# Designing a minibinder for D-aminoacyl-tRNA deacylase

The target is D-aminoacyl-tRNA deacylase from Actinomycetota.

Target sequence: MRVLVQRVSSAAVSVDGQVVGAIQPERQGLLVFVGVTHSDNLDTARRMADKLWNLRVLADEQSPADVNAPILVVSQFTLYADTARGRRPSWNAAASGVAAEPLVSAVAEALRALGACVETGVFGADMRVELVNDGPVTLMLEL

Starting binder: SAREVPVSLLSGPLEPDHLTLAELLLKLQDILFRKLGFKRIRITIDMKTGKAPSISKEDFEAMIKRFEEIAKQ

Folding the sequences together gives this model.
């Protein structure tokens, strides 16, 4: 499982011009893109949620858990793009949408079980994502 | 507060001379934080089902030039 983390002062997801998920942090929150690979399972999702919740990337080396920062979770299969030496990128390491959807939902549910305020996009929809990266802080996590 | 730079990632077949979403966002951090000293950027990403959000290398270079000009001000 790969997660691309952005530290944000705001983020929103729209579908058909309607906001379907948004965070308005008091100071900072996270926008996380989640990509699922074939070996991922519910345990992977729980371990990733715990890692995100305790990730000390907010101001003053604080985690979302330390300050109850909101988290916006958005699926993104292209985190498993194989861009190595080949002429054309491939998606062979990305799980199918049917396999990925429940695991992306499981990340959000595991974060909520830890006490997080979690907003989501709509899996498989055409989405417009708007964010203000506050840092900038962007990093990739892999399990 | 935040300097607004519209990053429009169009979804389509991923071409060899394009940056992926992850490559773009990681490169922006390296350039904007380390070289140009920006602290906030506004990003808009258009995601289409079954497509890859990406940017051409030419459009990326043009965007970096705009950031460089803004940093001089």
């Amino acid at each position: 499982m790969r997660v691309l983390v952005q530290r944000v002062s705001s983020a929103a997801v729209s579908v058909d011009g309607q906001v379907v998920g948004a965070i308005q942090p008091e100071r900072q929150g996270l926008l996380v893109f989640v990509g699922v690979t074939h070996s991922d399972n519910l345990d992977t999702a729980r371990r990733m949620a715990d890692k995100l919740w305790n990730l000390r990337v907010l101001a003053d080396e604080q985690s979302p858990a330390d300050v109850n920062a909101p988290i916006l979770v958005v699926s993104q299969f292209t985190l498993y793009a194989d861009t190595a030496r080949g002429r054309r990128p491939s998606w062979n390491a990305a799980a199918s949408g049917v396999a990925a959807e429940p695991l992306v939902s499981a990340v959000a549910e595991a974060l909520r079980a830890l006490g997080a305020c979690v907003e989501t996009g709509v899996f498989g929809a055409d989405m417009r994502v708007e964010l203000v990266n506050d840092g900038p802080v962007t990093l990739m996590l892999e399990l | 507060s935040a300097r607004e730079v519209p990053v429009s990632l169009l979804s389509g077949p991923l071409e060899p001379d394009h940056l992926t979403l992850a490559e773009l966002l990681l490169k922006l951090q390296d350039i904007l934080f380390r070289k140009l000293g920006f602290k906030r950027i506004r990003i808009t990403i258009d995601m289409k089902t079954g497509k890859a959000p990406s940017i051409s290398k030419e459009d990326f270079e043009a965007m970096i030039k705009r950031f460089e000009e803004i940093a001089k001000q």

All structures and binding outcomes here are computed predictions, not measurements.

## The binder's first helix

Problem: Does swapping binder Glu23 to Thr weaken or strengthen the grip on the target?

Solution: Neither; the predicted grip is essentially unchanged. Glu23 hydrogen-bonds to target Thr83, while threonine finds no lasting partner, so that bond seems dispensable. The starting design remains the reference, the best so far, on which swaps are made.

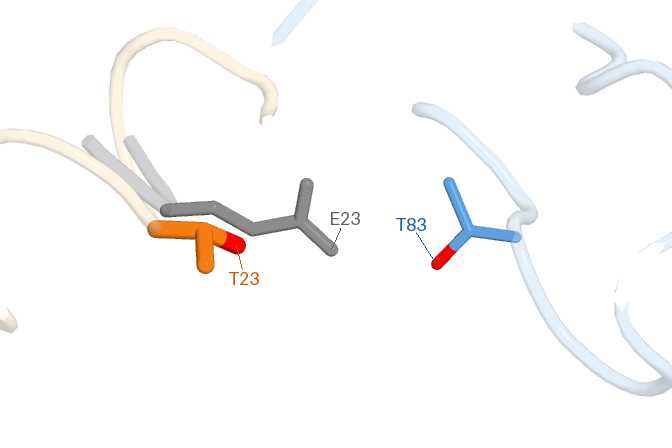
Binder Glu23 to Thr beside target Thr83, with the old side chain gray, the new one orange and the target blue. Dashes in these pictures mark polar contacts in a single prediction; the text goes by what most predictions agree on, which may be fewer bonds.

Problem: Would you keep or drop binder Leu21 to Arg?

Solution: Drop it; predicted binding suffers badly. Leucine rests against target Phe33 and Gln76, whereas arginine only grazes Gln76. A long, charged side chain probably suits this partly nonpolar patch poorly.

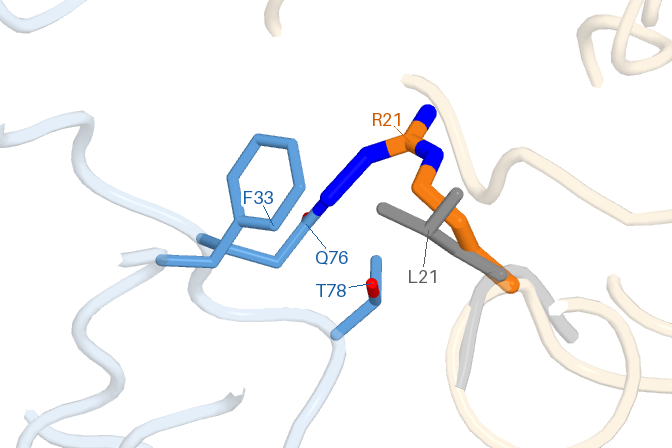
Binder Leu21 to Arg, with target Phe33, Gln76 and Thr78.

## The pairing strand and adjoining loop

Problem: Should I be worried or hopeful about binder Ile45 to Asp?

Solution: Worried; binding is predicted to worsen greatly. Ile45 touches target Phe33 and pairs its backbone with target Val129. The aspartate design cannot be placed reliably, but burying a charge in this greasy spot is a plausible cause.

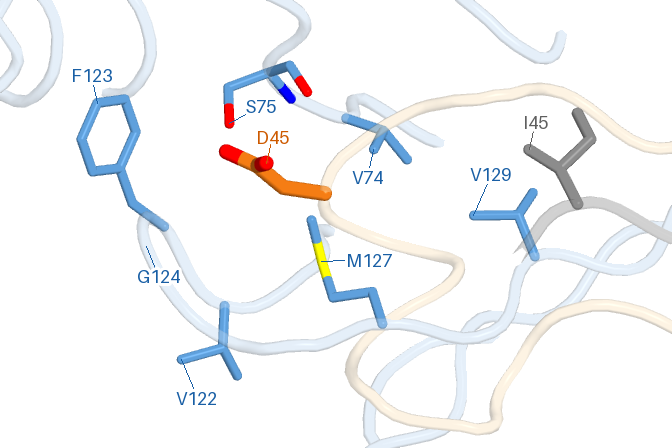
Binder Ile45 to Asp, overlaid on the reference pose, with target Val74, Met127 and Val129.

Problem: What is the expected outcome of binder Met47 to Leu together with Thr49 to Pro?

Solution: Likely comparable to the reference, which stays. Leu47 retains the backbone bond to target Met127 and touches target Val129 instead of Val74. In the loop, Pro49 replaces hydrogen bonds to target Gly124 and Asp126 with close contact along Gly124, Ala125 and Asp126.

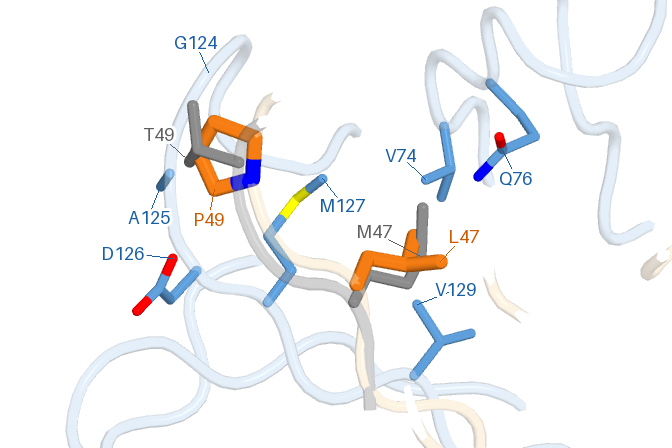
Binder Met47 to Leu and Thr49 to Pro, with target Val74, Gly124 through Met127, and Val129.

Problem: Would binder Ile43 to Tyr help or hurt the interaction?

Solution: Help, according to the prediction. Tyrosine preserves the strand's backbone bond and side-chain contact with target Leu131 and also reaches target Asn133. Its larger ring probably covers more of this surface. This design becomes the reference.

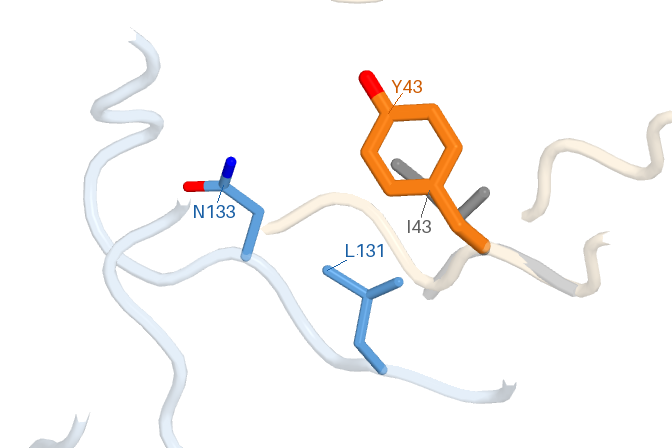
Binder Ile43 to Tyr, with target Leu131 and Asn133.

Problem: Do binder Tyr43 to Phe and Met47 to Tyr together weaken or strengthen the grip?

Solution: They weaken the modelled grip. Phe43 keeps tyrosine's partners, but Tyr47 gives up methionine's contacts with target Phe33, Val74 and Val129 while gaining Phe77. A rigid ring may fit poorly at 47, though the lost hydroxyl at 43 could also matter.

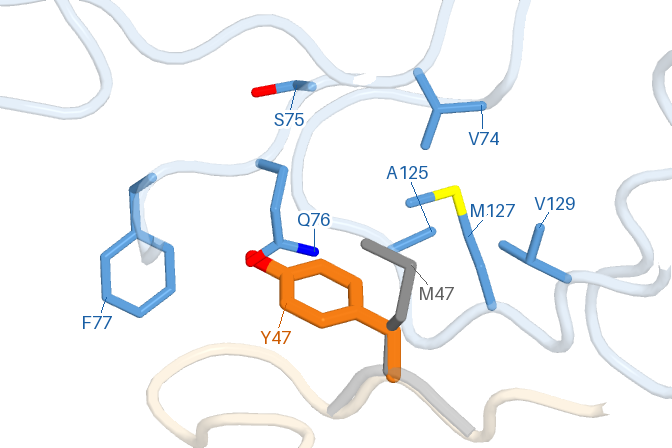
Binder Met47 to Tyr, with target Val74, Phe77, Met127 and Val129.

Problem: Would you keep or drop binder Thr49 to Pro on its own?

Solution: Either way; predicted binding hardly shifts, so the reference retains threonine. Proline again lies along target Gly124 through Asp126, and binder Lys48 gains a salt bridge to Asp126. These gains may offset threonine's lost hydrogen bonds.

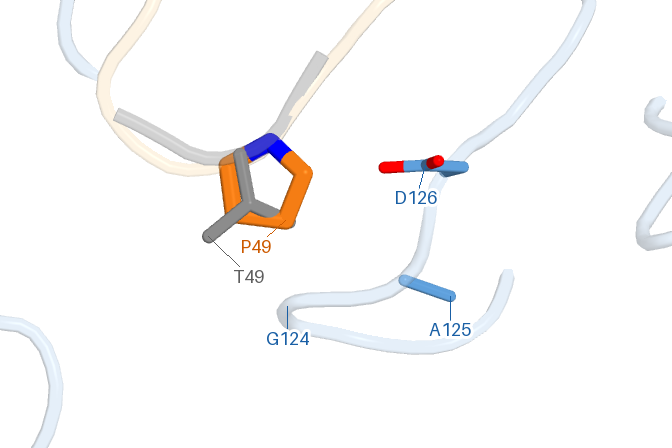
Binder Thr49 to Pro, with target Gly124, Ala125 and Asp126.

Problem: Is binder Ile45 to Leu cause for concern or for optimism?

Solution: Concern; binding is predicted to worsen. Leucine keeps the contacts with target Phe33 and Val129, but binder Leu25 loses target Gln6 and binder Pro53 loses target Gln76. Shape apparently matters alongside greasiness, and isoleucine's branching near the backbone generally suits strands.

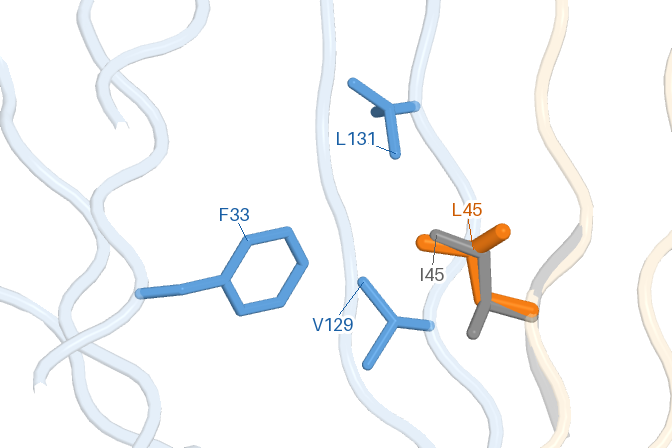
Binder Ile45 to Leu, with target Phe33, Val129 and Leu131.

Problem: How is binder Asp46 to Met, combined with Met47 to Ser, expected to fare?

Solution: Likely on a par with the reference, so neither swap is kept. Met46 leans on target Arg128, which aspartate only brushes. Ser47 sheds methionine's nonpolar contacts but hydrogen-bonds to target Gln76 and stays paired with target Met127. Gains and losses may cancel.

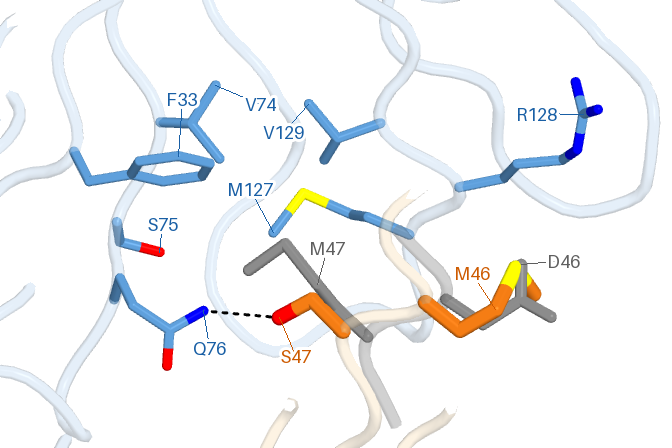
Binder Asp46 to Met and Met47 to Ser, with target Gln76, Met127 and Arg128.

Problem: Would binder Gly50 to Ala help or hurt?

Solution: It is predicted to hurt. Neither residue holds on to the target, so direct contacts do not explain this. The loop may need glycine's backbone freedom.

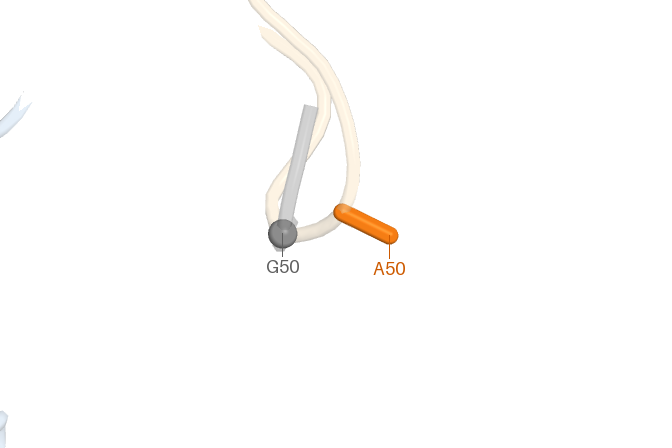
Binder Gly50 to Ala, with no target residue near enough to draw.

## The helix and the interface rim

Problem: Does binder Leu14 to Arg loosen or tighten the grip?

Solution: It loosens the predicted grip. This loop leucine sits against target Pro89 and Trp91, while arginine makes no lasting contact. Those rings probably prefer a nonpolar neighbor.

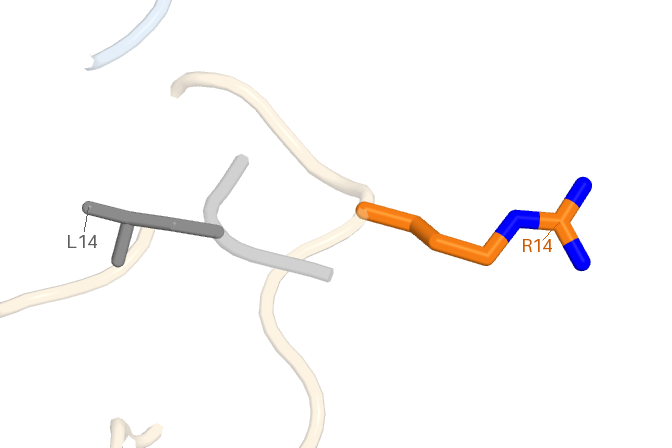
Binder Leu14 to Arg, with the old binder overlaid on the new pose.

Problem: Would you keep or drop a design with binder Leu21 to Pro and Leu26 to Tyr?

Solution: Drop it; predicted binding suffers severely, and its placement is uncertain. In the reference, Leu21 meets target Phe33 and Gln76, and Leu26 meets target Leu4 and Thr138. Proline may disrupt the helix and tyrosine may crowd its site, but their effects cannot be separated.

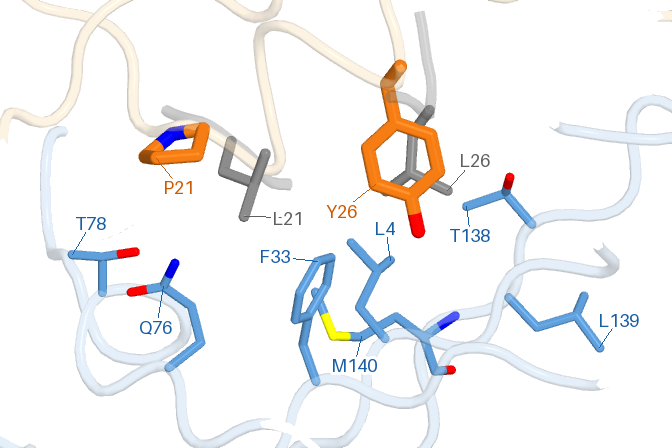
Binder Leu21 to Pro and Leu26 to Tyr, with target Leu4, Phe33, Gln76 and Thr138.

Problem: Should binder Glu23 to Arg worry or encourage me?

Solution: It should worry you; computed binding declines. Glutamate now only skims target Thr83, and arginine has no stable partner. Since threonine is tolerated in the starting design, arginine's charge or bulk is a likelier cause than the missing contact.

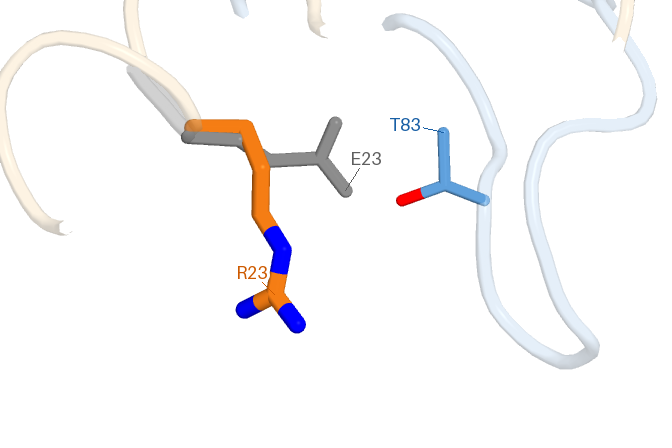
Binder Glu23 to Arg, with target Thr83.

Problem: What outcome is expected from binder Glu4 to Arg plus Lys51 to Glu?

Solution: Likely much impaired relative to the reference. Glu4, on the first strand, loses a faint contact with target Val132, as does loop residue Lys51 with target Phe77 and Thr78. Binder Leu14 also leaves target Pro89 and Trp91, suggesting a wider shift that either charge reversal could cause.

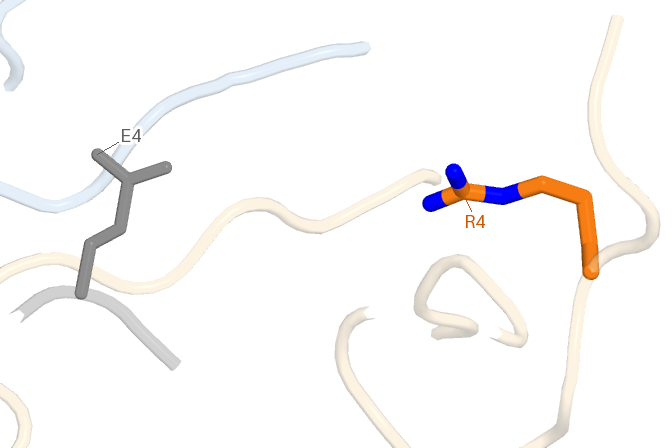
Binder Glu4 to Arg, with the old binder overlaid on the new pose.

Problem: Would binder Lys51 to Phe help or hurt the interaction?

Solution: Neither, really, in the prediction, and the reference stands. Phenylalanine only brushes target Phe77, much as lysine does, so a positive charge seems unnecessary here.

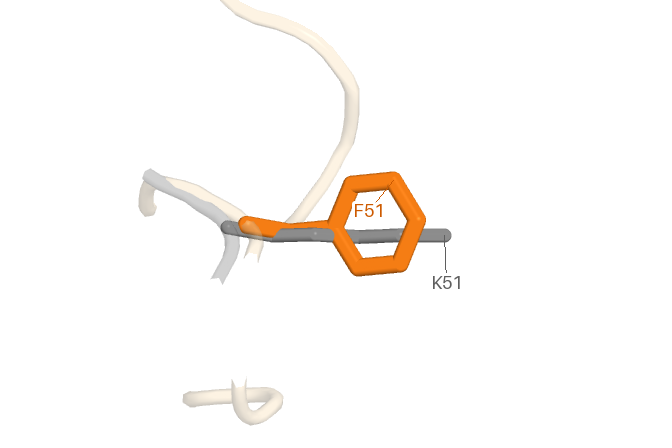
Binder Lys51 to Phe, with no target residue near enough to draw.

Problem: Does binder Glu4 to Asn weaken or strengthen the grip?

Solution: It sharply weakens the predicted grip. The faint contact with target Val132 disappears, and binder Leu14 again leaves target Pro89 and Trp91. Both replacements for Glu4 remove a negative charge, which may help position the binder, though its direct contacts cannot explain so large an effect.

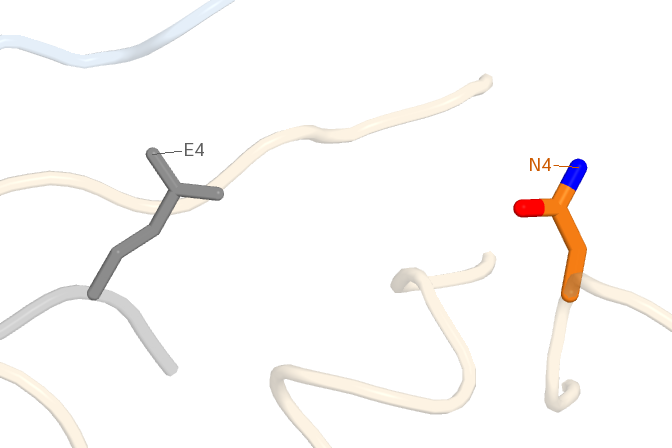
Binder Glu4 to Asn, with the old binder overlaid on the new pose.

Problem: Would you keep or drop binder Phe33 to Gln combined with Thr49 to Pro?

Solution: Keep it; predicted binding improves, making this the reference. On the helix, Gln33 retains contact with target Pro136 and adds a hydrogen bond to target Asn133, which phenylalanine's ring cannot supply. Binder Lys39 gains a salt bridge to target Asp134, although it also nears the like-charged target Arg7. Pro49 again lines target Gly124 through Asp126. Because proline alone changes little, glutamine probably drives the gain, though the swaps may cooperate.

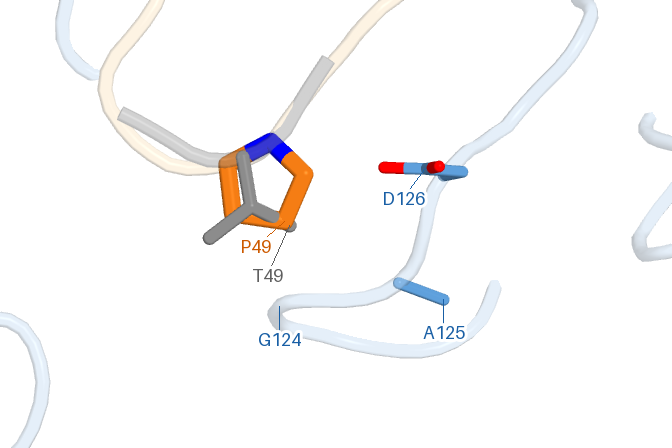
Binder Thr49 to Pro, with target Gly124, Ala125 and Asp126.

## The whole interface

The best design carries Phe33 to Gln, Ile43 to Tyr and Thr49 to Pro, and is predicted to bind far better than the start.

Final binder: SAREVPVSLLSGPLEPDHLTLAELLLKLQDILQRKLGFKRIRYTIDMKPGKAPSISKEDFEAMIKRFEEIAKQ

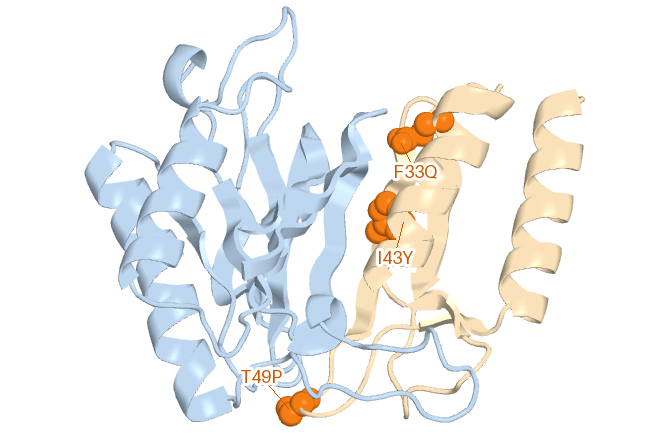
The final complex, with the target pale blue, the binder pale orange and the changed side chains as orange spheres.

The predictions favor a binder strand that pairs its backbone with target Met127, Val129, Leu131 and Asn133. Along it, they prefer tyrosine's broad ring at 43 and isoleucine's nonpolar, branched shape at 45. Flexible Met47 fits well, though leucine and serine are tolerated there in combined swaps.

Elsewhere on the binder, they favor nonpolar Leu14 and Leu21 against the target's rings and, probably, a hydrogen-bonding glutamine at 33. Glu4 and Gly50 are worth preserving despite little or no target contact, while position 49 accepts proline and 51 accepts phenylalanine.

They disfavor arginine at binder positions 14, 21 and 23, aspartate or leucine at 45, and the combinations of Pro21 with Tyr26 and Phe43 with Tyr47.